# Designing a minibinder against a chalcone-flavanone isomerase

The target is a Planctomycetota protein annotated as a chalcone-flavanone isomerase, and the sequence used may be a single domain of it.

Target sequence: MLRRVLLCFFMFASIASTVHAEMGSQLKIGEQVLQLNGAGVRTKTFVQIYESGLYLQTPTQNAKAVLDGDELMAIRVRITSGFVNRASLVASLQEGLAQSTNGKPETLARETEQLQQALRDEVKKNDVFDFVYVPNKGLHVLKNGKVQGMIPGLAFKQALFGVWLSDSPVDKELRQAMLAGKHSSY

Starting binder, 70 residues: QDLNERLDRAEFHREFEAFLRARGISPSYADRNADSLFDLIDGDRTGTVTRGKLLEAHRHFLEWHRRRQQ

The target site comprises strand residues K44, V47, Q48 and I49, loop residues T45, F46, F83 and N85, and helical residues A87 and S88. The binder faces it mainly with helices 2 and 3. Every structure and binding outcome here is a computer prediction, not a measurement.

All mutations are in the binder. Each variant is built from and compared with the reference, the best design up to that point.

## Helix 2 and the loop that follows it

Problem: Does D to N at position 44 cost any predicted binding?

Solution: No, predicted binding holds, and the reference is unchanged. This loop residue only grazes target N85 and A87, as either D or N. Its negative charge appears to matter little at the rim of the interface.

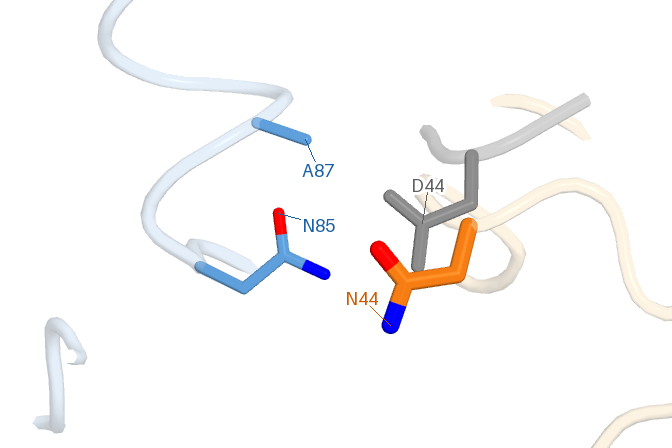
D to N at position 44 near target N85 and A87, with the old side chain gray, the new one orange and target residues blue. These views use one predicted model apiece and draw its polar contacts as dashes; the description keeps to bonds found in a majority of the models.

Problem: Which way does predicted binding move with L to F at position 40, A to M at position 57 and E to Y at position 63?

Solution: Sharply downward, so the reference stays. In helix 2, binder L40 lies against target V47, I49 and F83, whereas F40 gives up V47 and reaches K44. In helix 3, M57 presses on target F46 and F83, which A57 only brushed, and position 63 stays off the target. Binder Y29 replaces N33 against F46. The larger side chains may crowd the interface, though no single mutation can be blamed.

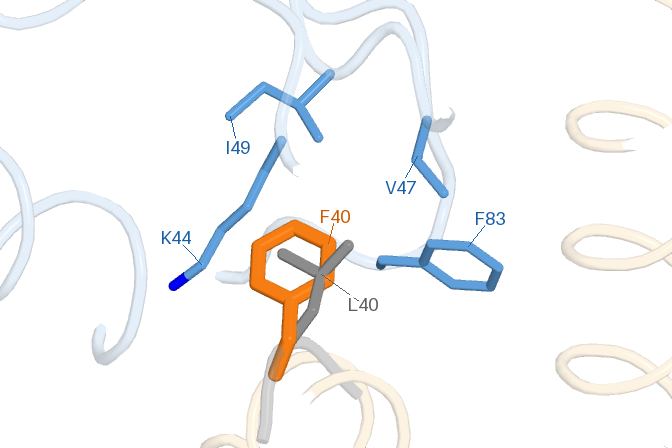
L to F at position 40, with target K44, V47, I49 and F83.

Problem: Is N to F at position 33, with D to N at position 44, a predicted improvement or a regression?

Solution: An improvement, and this variant becomes the reference. Position 33 in helix 2 still touches target T45 and F46, but an aromatic ring replaces a polar amide, while binder F16 loses contact with F46. Since the mutation at position 44 was neutral alone, F33 is the likely source of the gain, plausibly by giving F46 a nonpolar neighbor.

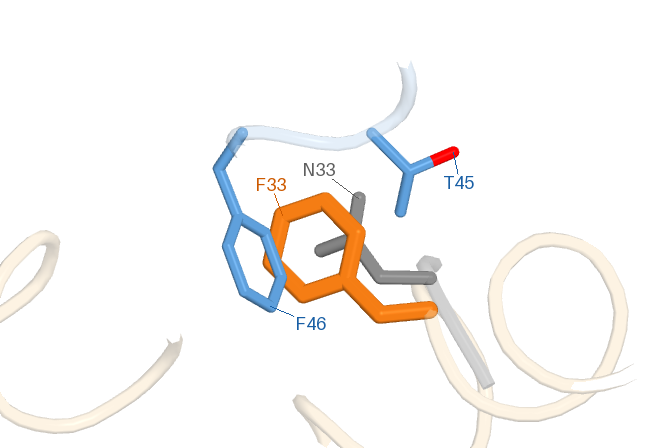
N to F at position 33, with target T45 and F46.

Problem: Would L to A at position 37 and H to F at position 58 be a gain or a loss in modelled binding?

Solution: Neither, and the reference stands. Binder L37 in helix 2 touches target T45 and F46, while A37 keeps only F46. Position 58 has no lasting contact either way. Binder S36 loses a hydrogen bond to T45, but N44 gains one to target N85, F16 returns to F46 and A57 settles against F83. These shifts may offset one another.

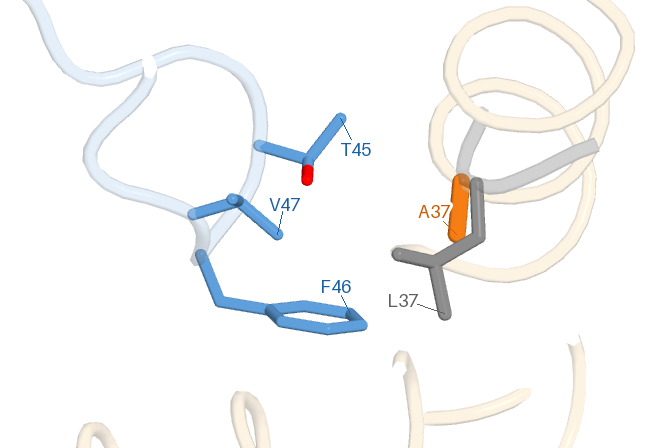
L to A at position 37, with target T45, F46 and V47.

Problem: Do L to F at position 37 and E to Y at position 56 carry a predicted cost?

Solution: Yes, a large one, and both are dropped. In the reference, L37 meets target T45 and F46, and E56 in helix 3 meets F83. The variant cannot be placed reliably on the target, so its contacts are unknown. Either new ring could be too bulky for the space.

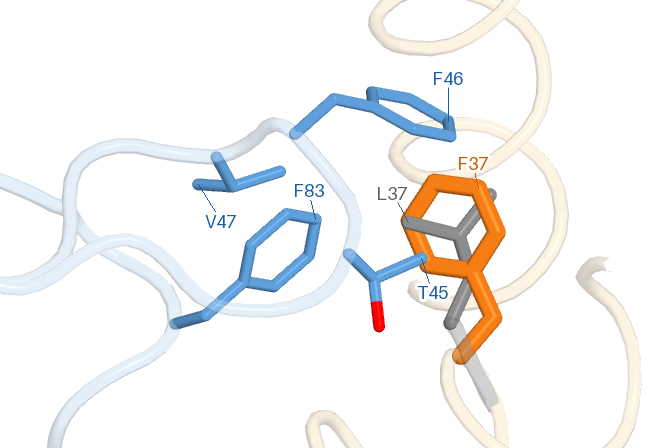
L to F at position 37, with target T45, F46, V47 and F83.

Problem: Give the direction of predicted binding for L to Y at position 40, G to H at position 43 and W to V at position 64.

Solution: Steeply downward, leaving the reference in place. No dependable bound structure emerges. Y40 would bring a polar hydroxyl toward nonpolar target V47, I49 and F83. H43 would add bulk to a loop that skims N85, A87 and S88, and V64 removes the broad helix 3 ring that lay against F46. Any of these could contribute.

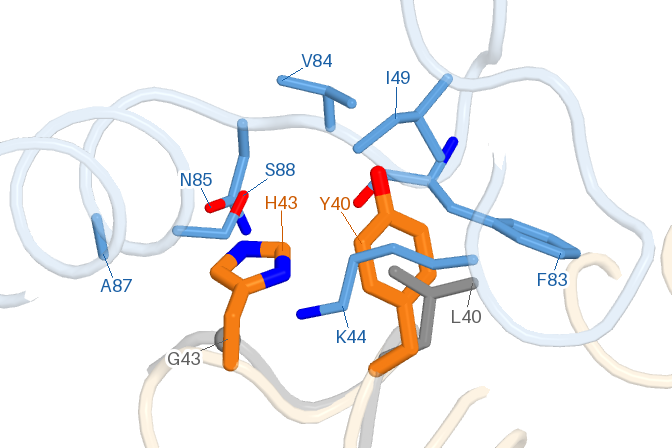
L to Y at position 40 and G to H at position 43, laid onto the reference pose near target I49, F83, N85, A87 and S88.

## The binder surface around target F46

Problem: Are A to S at position 57 and F to L at position 61 expected to be an improvement or a regression?

Solution: A regression, so neither is kept. In helix 3, A57 lightly touches target F46 and F83, while S57 rests against F83 alone. L61 still reaches F46, as F61 did. A hydroxyl in nonpolar surroundings, or the loss of contact between aromatic rings, could explain the decline.

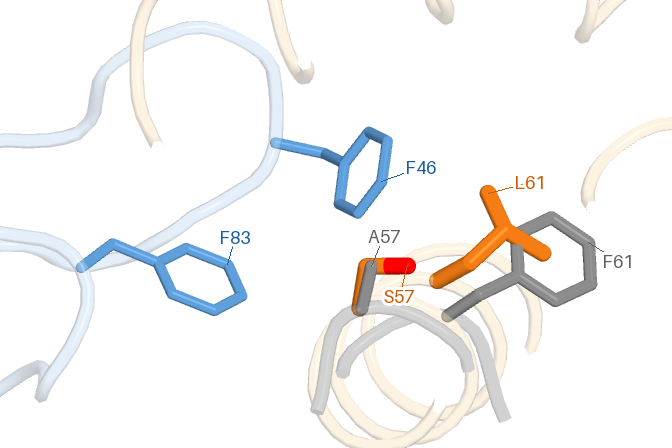
A to S at position 57 and F to L at position 61, with target F46 and F83.

Problem: Would L to I at position 37 and R to F at position 67 bring a predicted gain or loss?

Solution: A loss, and the reference remains. I37 keeps target F46 but trades T45 for V47, and F67 gives up the faint contact of R67 with target Q48. Binder F16 gains F46 and A57 gains F83, while S36 loses its hydrogen bond to T45. Those side effects also appeared in the neutral A37 variant, so suspicion falls on the branched shape of I37 or the change at position 67.

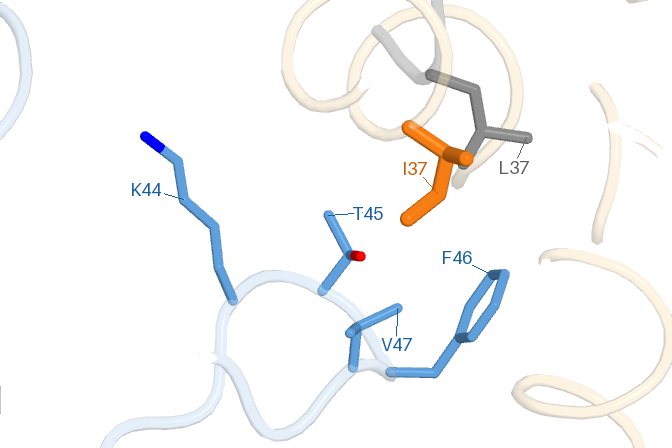
L to I at position 37, with target K44, T45, F46 and V47.

Problem: Is any predicted binding lost with Q to L at position 1, L to A at position 37 and K to Q at position 53?

Solution: No, predicted binding rises, and all three enter the new reference. Position 1 stays clear of the target, and A37 again keeps F46 but not T45. In helix 3, Q53 stays against target F83 but lacks the hydrogen bond from K53 to the backbone of target G82. Binder F16 and A57 gain F46, N44 gains a hydrogen bond to N85, and S36 loses its bond to T45. A37 brought no gain when paired with F58, so the other mutations may matter, but the contacts do not show how.

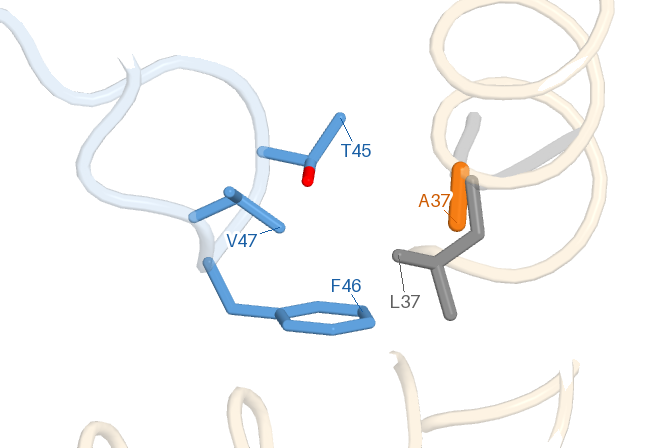
L to A at position 37, with target T45, F46 and V47.

## The binder surface around target F83

Problem: Where does modelled binding go with I to L at position 41, G to F at position 43 and F to L at position 61?

Solution: Far down, and the reference is retained. L41 in helix 2 still meets target F83, and L61 still meets F46. F43 reaches A87, S88 and A91, where glycine hardly touched the target. Binder S36 and E56 gain hydrogen bonds to T45 and the G82 backbone. However, L40 leaves V47 and I49 for K44, and F33 leaves T45. The new contacts at the edge may come at the expense of central packing.

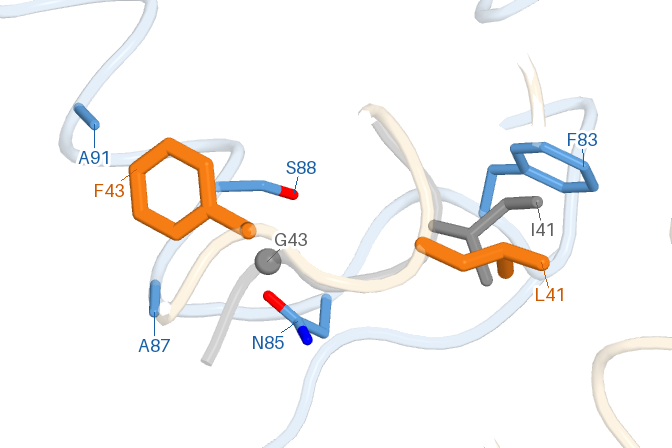
G to F at position 43 and I to L at position 41, with target F83, N85, A87, S88 and A91.

Problem: Do L to F at position 40 and N to L at position 44 make a predicted improvement or a regression?

Solution: A regression, so both are discarded. F40 keeps target V47, I49 and F83 and adds K44. L44 cannot form the side-chain hydrogen bond that N44 made to target N85, and it loses touch with the target. Binder H60 gains a hydrogen bond to S81 and R67 leans on Q48, apparently too little to offset the lost bond or a poorer fit at position 40.

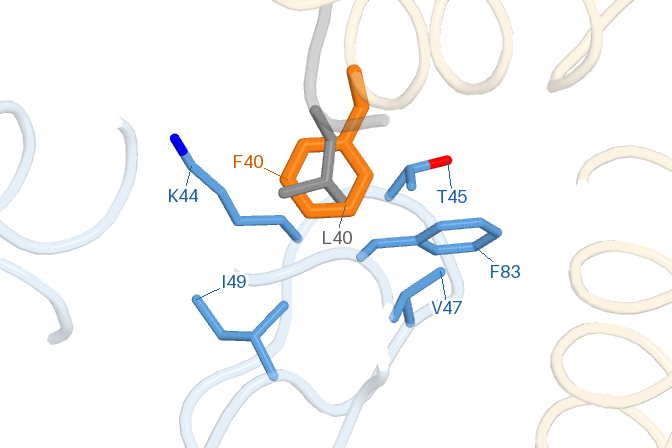
L to F at position 40, with target K44, T45, V47, I49 and F83.

Problem: Would A to I at position 57 be a computed gain or loss in binding?

Solution: A loss, and A57 stays. Both side chains contact target F46 and F83. With I57, binder A37 loses F46, although S36 regains its hydrogen bond to T45. This mutation is tested alone, and the result suggests a tight space in which extra bulk displaces neighboring contacts.

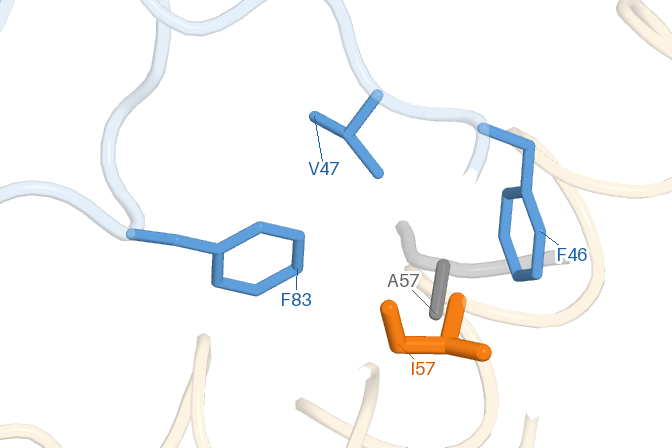
A to I at position 57, with target F46, V47 and F83.

Problem: Do F to I at position 16 and L to A at position 40 cost anything in predicted binding?

Solution: Yes, a great deal, and the reference is unchanged. The binder's position on the target becomes uncertain. I16 removes the helix 1 ring that touched target F46, and A40 is probably too short to cover V47, I49 and F83. Either change might also loosen the binder's own fold.

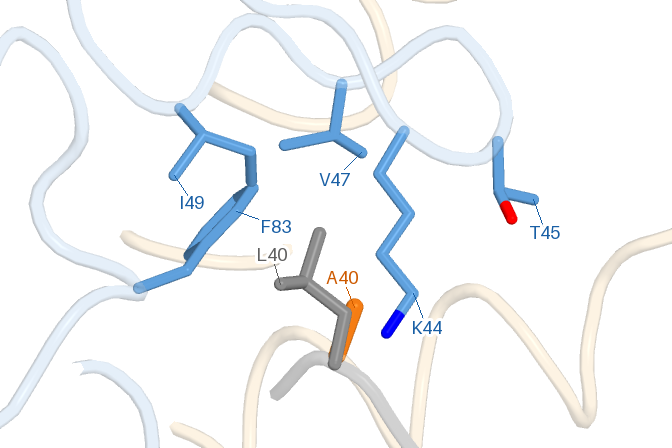
L to A at position 40, with target K44, T45, V47, I49 and F83.

## Helix 3 and its neighbors in helix 2

Problem: In which direction does H to I at position 60 shift predicted binding?

Solution: Upward, making this variant the reference. Like H60, I60 in helix 3 lies against target F46, V47 and F83. These are all nonpolar, so a hydrocarbon side chain probably suits them better than a polar imidazole. Binder S36 now meets T45 through a hydrogen bond, while N44 loses its bond to N85 and A57 leaves F46.

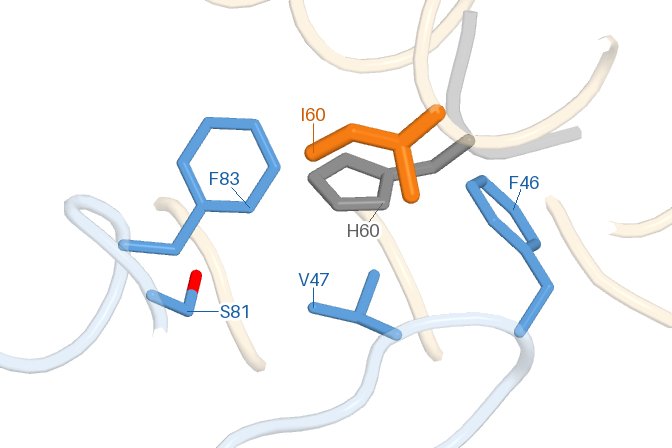
H to I at position 60, with target F46, V47, S81 and F83.

Problem: Are L to F at position 40 and E to D at position 56 a modelled improvement or a regression?

Solution: A large regression, and neither is adopted. F40 adds target K44 and V84 to the contacts of L40. The shorter D56 still touches F83, perhaps bringing its charge closer to the ring. The contacts alone do not explain the drop. Every F40 variant so far has done worse, though always with other mutations present.

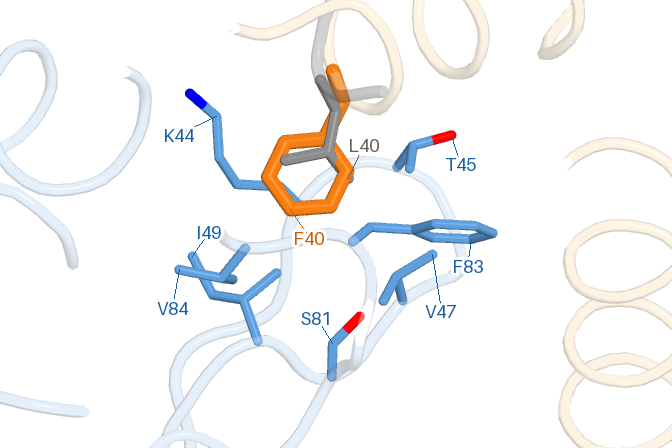
L to F at position 40, with target K44, V47, I49, F83 and V84.

Problem: Would S to A at position 36, I to L at position 41 and R to K at position 67 be a predicted gain or loss?

Solution: A heavy loss, so the reference holds. The modelled complex is too uncertain to inspect. A36 lacks the hydroxyl with which S36 bonds to target T45, L41 reshapes a side chain touching F83, and K67 alters a marginal contact with Q48. Changes that look conservative can evidently be disruptive together.

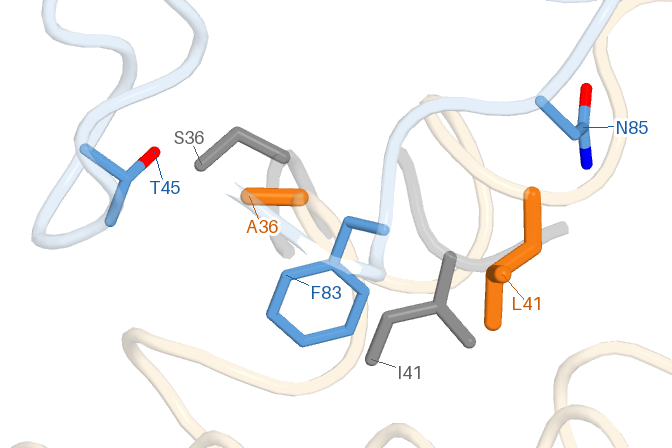
I to L at position 41 and S to A at position 36, with target T45, F83 and N85.

Problem: Is there a predicted cost to L to I at position 40, N to Q at position 44 and A to K at position 57?

Solution: Yes, a severe one, and none is carried forward. The binder finds no convincing placement. K57 would put a long, charged side chain where alanine sits against target F83, a plausible cause. I40 also changes the shape facing V47, I49 and F83, and Q44 lengthens a residue at the rim near N85 and A87.

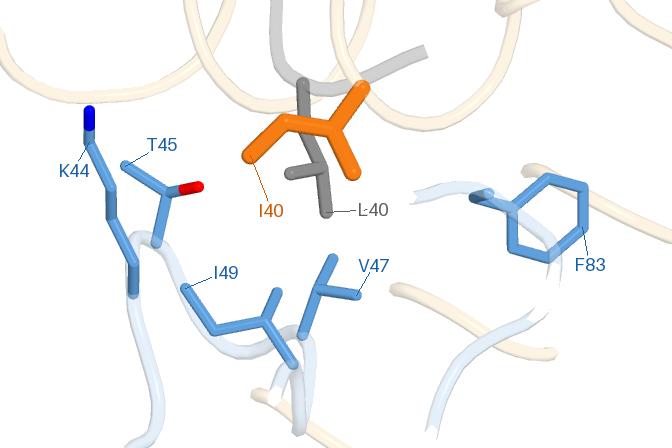
L to I at position 40, with target K44, T45, V47, I49 and F83.

Problem: Which way is binding expected to move with S to N at position 36 and I to L at position 41?

Solution: Strongly downward, and the reference stays. No trustworthy binding arrangement is found. N36 can form hydrogen bonds but may be too long to copy the one from S36 to target T45. L41 moves the branch point of the side chain beside F83. It appears only in variants that fall sharply, but is never tested alone.

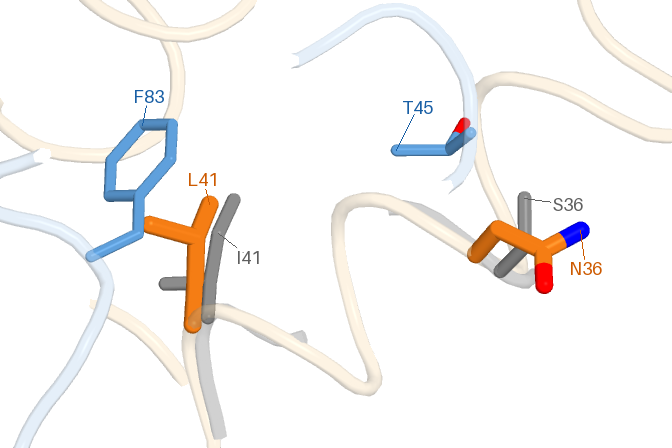
S to N at position 36 and I to L at position 41, laid onto the reference pose with target T45 and F83.

## What the target wants from a binder

The best design overall is the variant that introduced I60. It also carries L1, F33, A37, N44 and Q53. Its interface is modelled with confidence, and its predicted binding is far better than that of the starting binder.

Final sequence: LDLNERLDRAEFHREFEAFLRARGISPSYADRFADSAFDLIDGNRTGTVTRGQLLEAHRIFLEWHRRRQQ

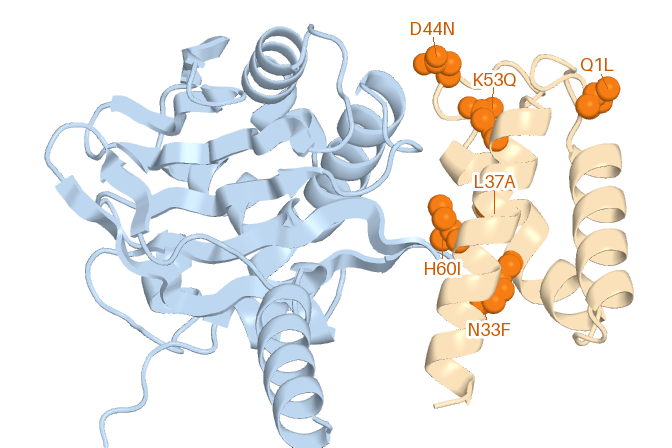
The final complex, with the target pale blue, the binder pale orange and side chains that differ from the start as orange spheres.

The predictions favor a close-fitting nonpolar surface around target F46 and F83. Binder F16, F33, A37, F61 and W64 surround F46, while I41, Q53, E56 and A57 meet F83. L40 covers V47, I49 and F83, and I60 bridges F46, V47 and F83. The clearest predicted gains come from replacing polar residues that already touch this patch, with an aliphatic side chain at position 60 and, most likely, an aromatic one at position 33.

Elsewhere, the predictions favor alanine at position 57 and accept it at position 37. They also favor keeping L40, I41, G43, the rings at positions 16, 61 and 64, and S36 with its hydrogen bond to target T45, although this evidence comes from combined mutations. Position 44 tolerates either D or N.

The changes to avoid are added bulk at position 57 and, less certainly, large rings at positions 37, 40 and 43 or polar groups at position 57. Touching more of this target does not by itself improve predicted binding, and the fit around F46 and F83 appears to matter more.